User: An exposed loop phenylalanine stands out at the site on my target, a NIL domain-containing protein from Lacticaseibacillus sharpeae.

The target sequence is: MTNAVNKHQELKFEDSMQFAWSLPAKLKPVIKRVASGASVDIESEPFADDETATIAVRFWGTNEDRDGVIEVIKSSFPELVLKK

My starting minibinder, 93 residues long, is: SLADESFEELKKIVKNIKTEEELIKALKILKNVAEAKKGESEKVKKEIIEVIKLLLKKRDIFPSLADLIIFVARWILRKIAGFSDNEIDLILQ

Modelled complex:
């Protein structure tokens, strides 16, 4: 029941500084395949931790969409570490 | 006055950068100083720009870090100093 309700979803990942600047353009099409029709906002913050960048992925979707986005990102970008 | 001292120290650090490690540290320091002074004054925004322009000159010396310098600079200018993308393009020109 709650998994089918659309809401603002946010996922945060860590990556190295050298790739973080290019990640939004690479992630957007992959996410849109899973959460089609959703407005997707992606933001990279340098040095969010001491040595890494944080990539925030935000979209309007269900918890099922969120789970699908996590799985596709893990498959396509295994270097990204999901933050809790 | 303490804010002025932080930026003056940072400018000295940037002018004396000799290694990639020092450049990376200077970028981290700039982000931290800018975050700590976010919203304090228009003078802080001018100081941030001044340090960024000094760092941009280091791209000629450290071309492997050019993209990192731009990434950090754009983030600070947009999120901390509140500039638009068009304003940032002009600053980094």

How do they fit together?

Reply: The structures and outcomes I describe are computed predictions, plausible but not confirmed by measurement. That phenylalanine, target F47, lies against binder I24, L27, K28 and K31 on helix 2 and V72 on helix 4. Helix 4 also covers target M17, A20, W21 and P46, while binder lysines pair with the target's acidic E43, E45 and D50. Each candidate is compared with its parent, the best design up to that point.

User: Tell me what K31F/F71H does to predicted affinity for the target.

Reply: It lowers predicted affinity. Binder K31 forms a salt bridge with target E45 and hydrogen bonds to the backbone of P46 and F47, which phenylalanine cannot do. Binder F71 covers target M17, A20, W21 and P46, whereas histidine turns to the backbone of I42 and S44, and the binder shifts. Either mutation could be responsible, and the parent stays.

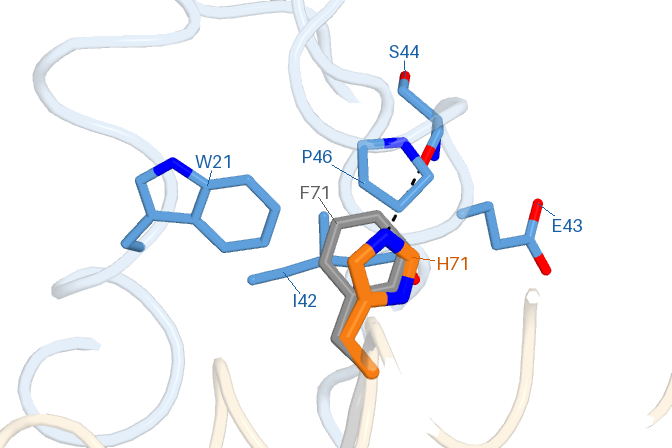
F71H near target W21, I42 and S44, with the old binder overlaid on the new pose, the old side chain gray, the new one orange and target residues blue. In every panel, a dashed line is a polar contact in that particular model; some don't hold up in repeat predictions, and the text doesn't count them.

User: Does K28R/F71W disrupt the binder's association with the target?

Reply: No, association is predicted to improve, and this candidate becomes the parent. Binder W71 keeps the phenylalanine's contacts, reaches target A53 and hydrogen bonds to S44. Binder R28 keeps target F47 and D50 and adds a salt bridge to E51. Both the larger ring and the broader charged group may help.

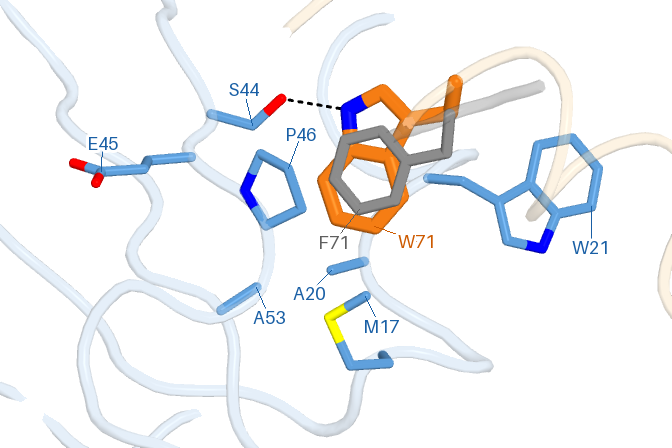
F71W among target M17, A20, W21, S44, P46 and A53.

User: Would ordering L68R/L90E give me a better binder than I have now?

Reply: Yes, a better binder is expected, so both mutations carry forward. Binder residue 68 trades target M17 for Q18 and W21, and W75 gains contact with target E43 and S44, although R28 loses its salt bridge to target D50. Arginine can lie favorably against an aromatic ring, but its effect is not separated from that of E90, which has no lasting target contact on helix 5.

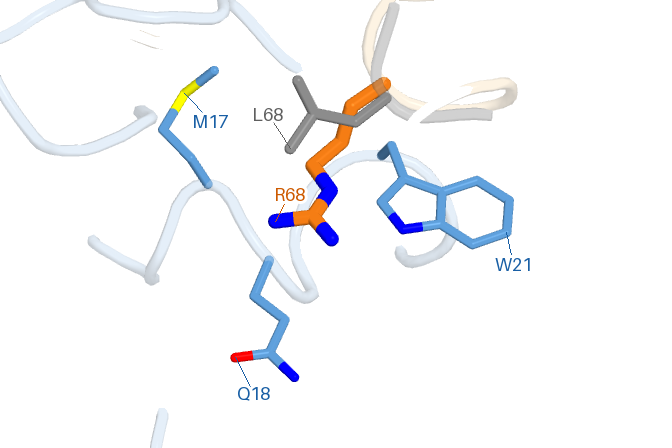
L68R beside target M17, Q18 and W21.

User: What does L27I/R28K do to modelled affinity?

Reply: It lowers it sharply in the model. Both binder positions still touch target F47, and K28 forms a salt bridge with target D50. However, binder V72 loses target F47, and W75 loses target E43 and S44. Isoleucine branches closer to the backbone than leucine and may disturb the fit, though losing arginine could also matter.

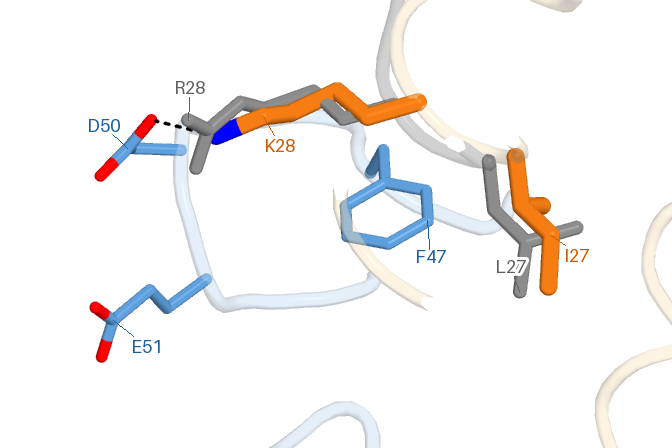
L27I/R28K near target F47, D50 and E51.

User: Does D67N/V72P disrupt association?

Reply: Yes, severe disruption is predicted, with no reliable placement of the binder. In the parent, D67 rests on target W21, and V72 on target P46 and F47. Proline lacks the backbone hydrogen bond donor a helix needs, so distortion of helix 4 is a plausible cause.

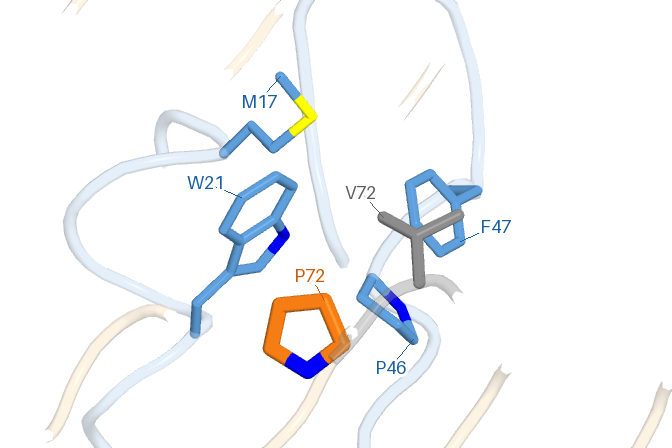
V72P near target P46 and F47.

User: Would I24E/R68I be a better binder to order?

Reply: No, it is predicted to be much worse. The parent's I24 touches target F47, and its R68 touches target Q18 and W21. Putting a charge beside the target's phenylalanine may be costly, but the modelled complex is too uncertain to show new contacts.

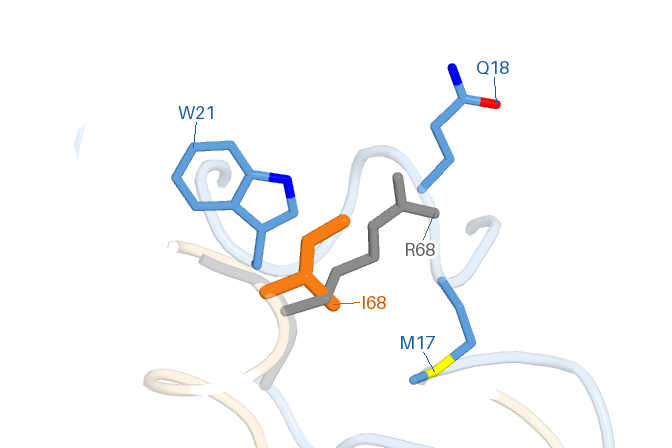
R68I overlaid on the parent's pose, near target M17, Q18 and W21.

User: Tell me how W71I/V72K affects predicted affinity.

Reply: Predicted affinity falls steeply, and no convincing arrangement emerges. Binder W71 and V72 together cover a largely nonpolar surface from target W21 to F47. Isoleucine probably fills too little of it, while lysine would bring a charge against target P46 and F47.

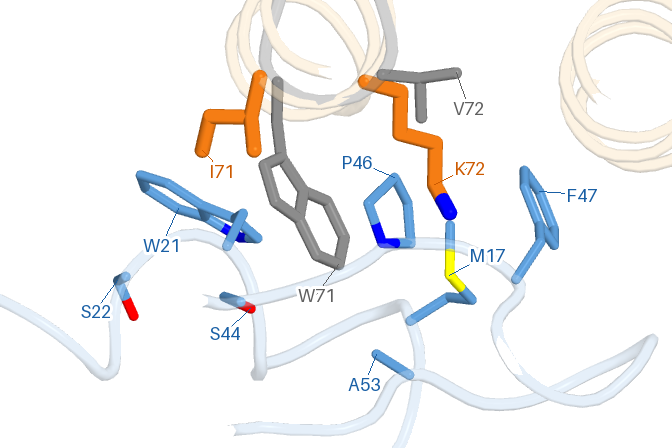
W71I/V72K overlaid on the parent's pose, near target M17, W21, P46 and F47.

User: Does L2E/T19S/N32K/I88T interfere with association?

Reply: No, association is promoted in the prediction, and all four mutations join the parent. On helix 2, N32 only grazes target D50, whereas K32 forms a salt bridge with it. Binder K31 also regains contact with target F47. Binder positions 2, 19 and 88 make no consistent target contact before or after, so the new charge pair is the likeliest explanation, though it is not tested alone.

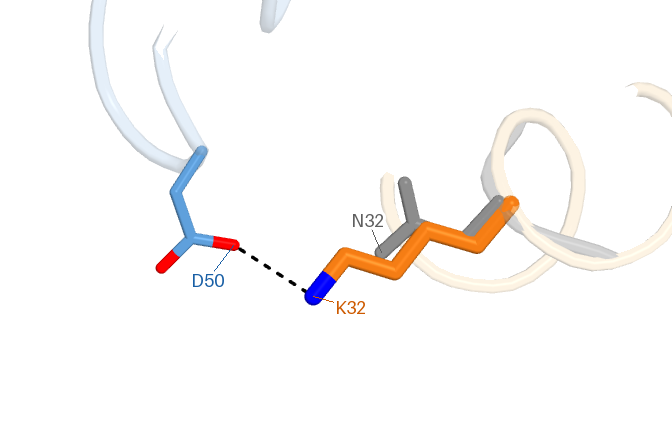
N32K beside target D50.

User: Would ordering R28M/D67Y improve on my current binder?

Reply: No, a far worse binder is expected. Binder M28 still touches target F47 and D50, and Y67 keeps target W21 while adding a hydrogen bond to its backbone. Binder R68 loses target Q18. Removing a positive charge near the acidic loop may hurt, but the contacts do not explain so large a drop.

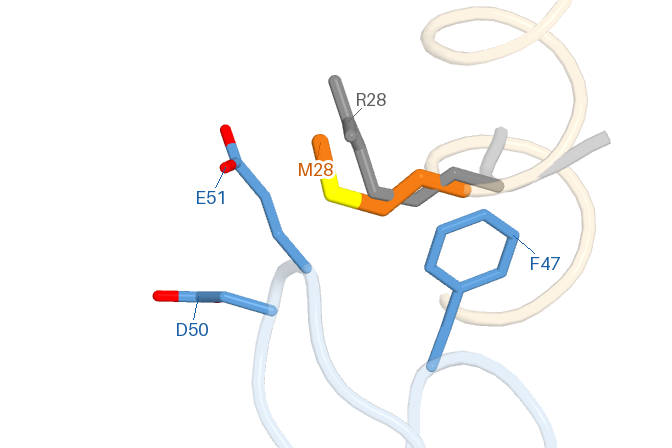
R28M near target F47, D50 and E51.

User: What happens to computed affinity with L27F/K31N?

Reply: Computed affinity drops greatly, and the binder's position becomes uncertain. Asparagine is neutral and probably too short to replace K31's bonds to target E45 and the loop backbone. Phenylalanine at binder position 27 may also crowd target F47 where leucine fits.

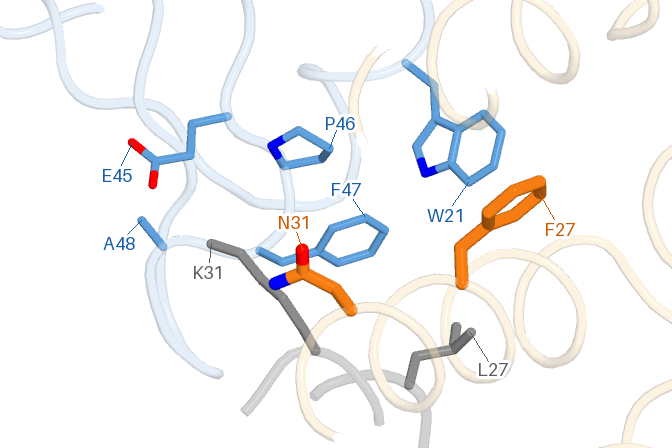
L27F/K31N near target E45, P46 and F47.

User: Does L27A/W75F disrupt association with the target?

Reply: Yes, the model predicts a large disruption. Binder A27 still touches target F47, but F75 covers only target E45 and P46, where tryptophan spans E43 through P46. The binder shifts, and its K31 loses both hydrogen bonds to the target backbone. The two smaller side chains may no longer seat the helices as before.

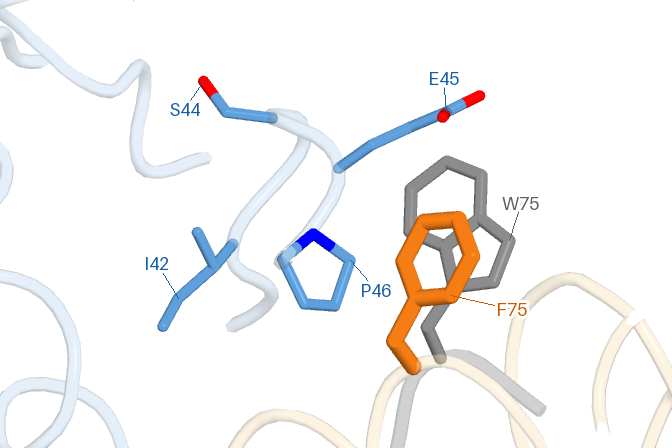
W75F near target S44, E45 and P46, with the old binder overlaid on the new pose.

User: Would I get a better binder by ordering R28L/K32E?

Reply: No, the prediction is a much worse one. Binder L28 keeps target F47, but both mutated positions lose target D50. Binder I24 also leaves target F47, and K31 loses its hydrogen bonds to the loop. Replacing two positive charges with a neutral and a negative one probably suits this acidic region poorly.

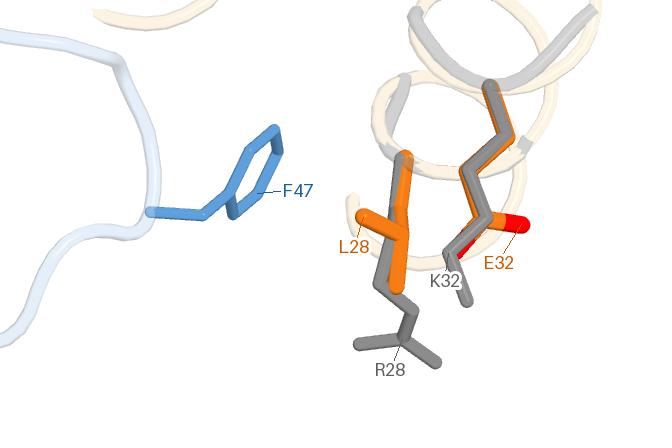
R28L/K32E near target F47, with the old binder overlaid on the new pose.

User: Tell me what E35Y/K79Y does to expected affinity.

Reply: It is expected to lower it greatly, leaving no dependable model of the complex. Binder E35 sits near the like charge of target E45, so replacing it could relieve repulsion. But K79Y removes the charge that pairs with target E43, and either bulky tyrosine might fit badly.

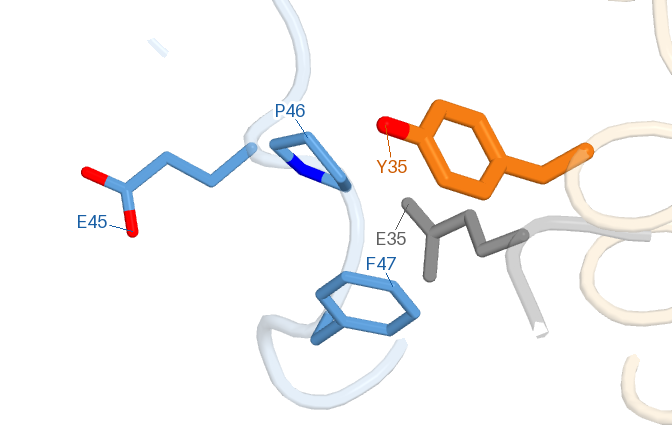
E35Y near target E45, P46 and F47.

User: Is association disrupted by D67I/R68T?

Reply: No, predicted association is about the same, and the parent stays. Binder I67 rests on target W21 as aspartate does. Binder T68 gives up target Q18 and W21 and only brushes M17. Meanwhile, binder R28 regains its salt bridge with target D50, which may offset the loss.

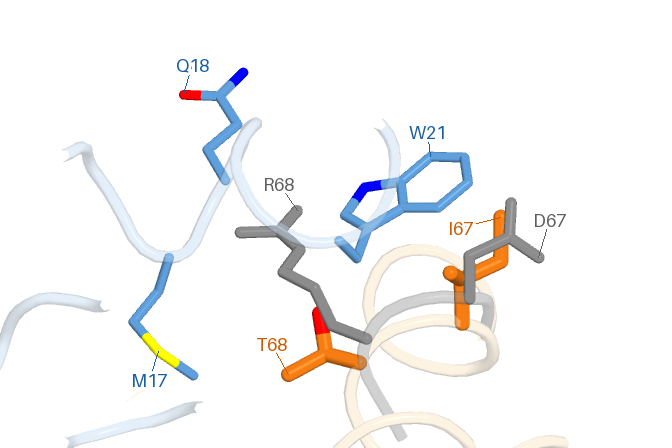
D67I/R68T beside target M17, Q18 and W21.

User: Would ordering L27D/R28A give me a better binder?

Reply: No, a far worse binder is predicted. Binder A28 loses arginine's contacts with target F47 and D50, while D27 puts an acid against target F47 in place of leucine. The binder shifts, and its K31 lets go of the loop backbone. Poorer matching of both nonpolar surface and charge probably contributes.

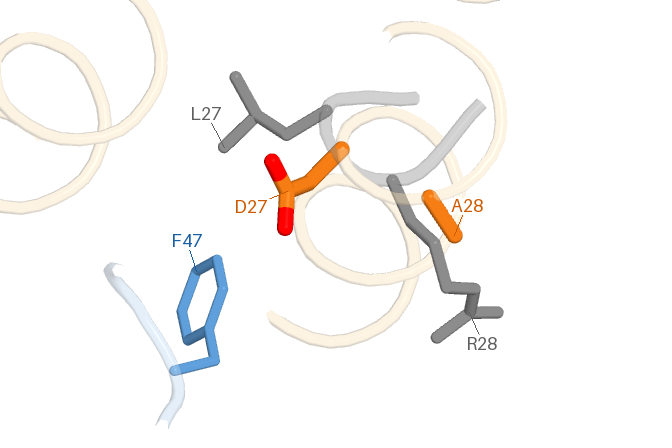
L27D/R28A near target F47, with the old binder overlaid on the new pose.

User: How does D67S/V72N change modelled affinity?

Reply: Modelled affinity falls a long way, with no trustworthy bound arrangement. Binder position 67, beside target W21, accepts isoleucine in another candidate, so suspicion falls more on V72N. It puts a polar amide where valine meets the nonpolar rings of target P46 and F47.

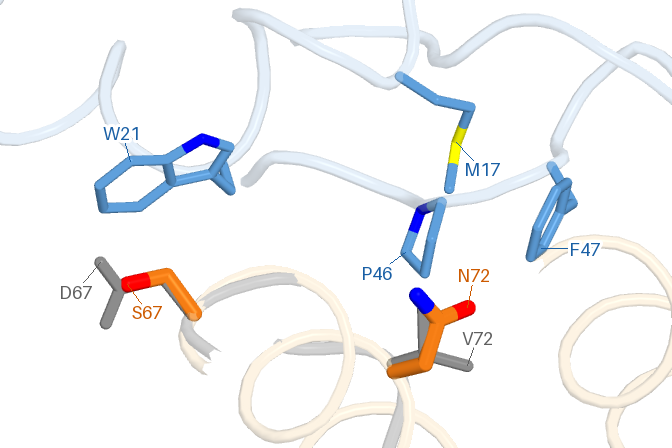
D67S/V72N overlaid on the parent's pose, near target W21, P46 and F47.

User: Does R68Y/W75N disrupt the binder's association?

Reply: Yes, strong disruption is predicted, and the new contacts cannot be assigned. Asparagine is probably too small to replace binder W75 along target E43 through P46. Tyrosine might also fit poorly where binder R68 meets target Q18 and W21.

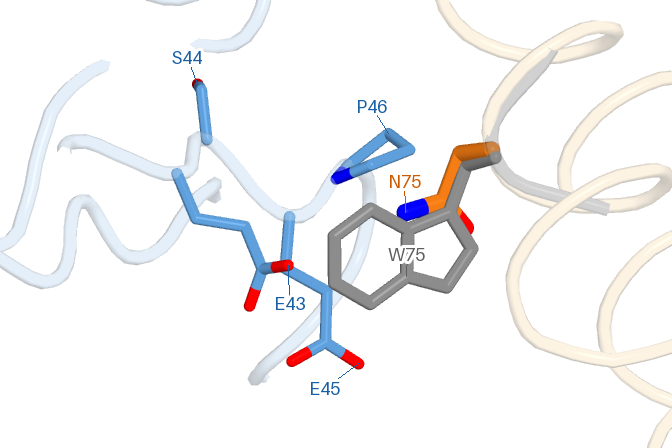
W75N overlaid on the parent's pose, beside target E43, S44, E45 and P46.

User: Which design comes out best overall?

Reply: The one carrying L2E/T19S/K28R/N32K/L68R/F71W/I88T/L90E. It is predicted to be far better than the starting design, and its interface is modelled with confidence.

Its sequence is: SEADESFEELKKIVKNIKSEEELIKALRILKKVAEAKKGESEKVKKEIIEVIKLLLKKRDIFPSLADRIIWVARWILRKIAGFSDNETDEILQ

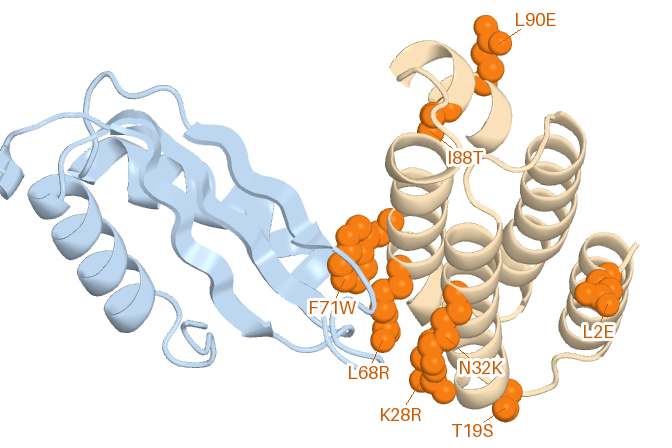
The final complex, with the target pale blue, the binder pale orange and side chains that differ from the start as orange spheres.

User: What does this target want from a binder?

Reply: The predictions favor a nonpolar cradle for target F47, made of binder I24, L27 and V72, next to two large aromatic side chains. Binder W71 covers the patch around target W21 and hydrogen bonds to the S44 backbone, while binder W75 lies along target E43 through P46.

Around that core, they favor long, positive side chains. Binder K31 engages target E45 and the loop backbone, R28 and K32 meet target D50, and K79 pairs with target E43. Binder positions 67 and 68 seem more flexible in their needs, since isoleucine and threonine together do about as well as aspartate and arginine.

The predictions disfavor candidates that put charge, polarity, proline or a different shape into the cradle, shrink either tryptophan, or strip positive charge facing the target's acids. Because every candidate combines mutations, these preferences remain inferences for any single position.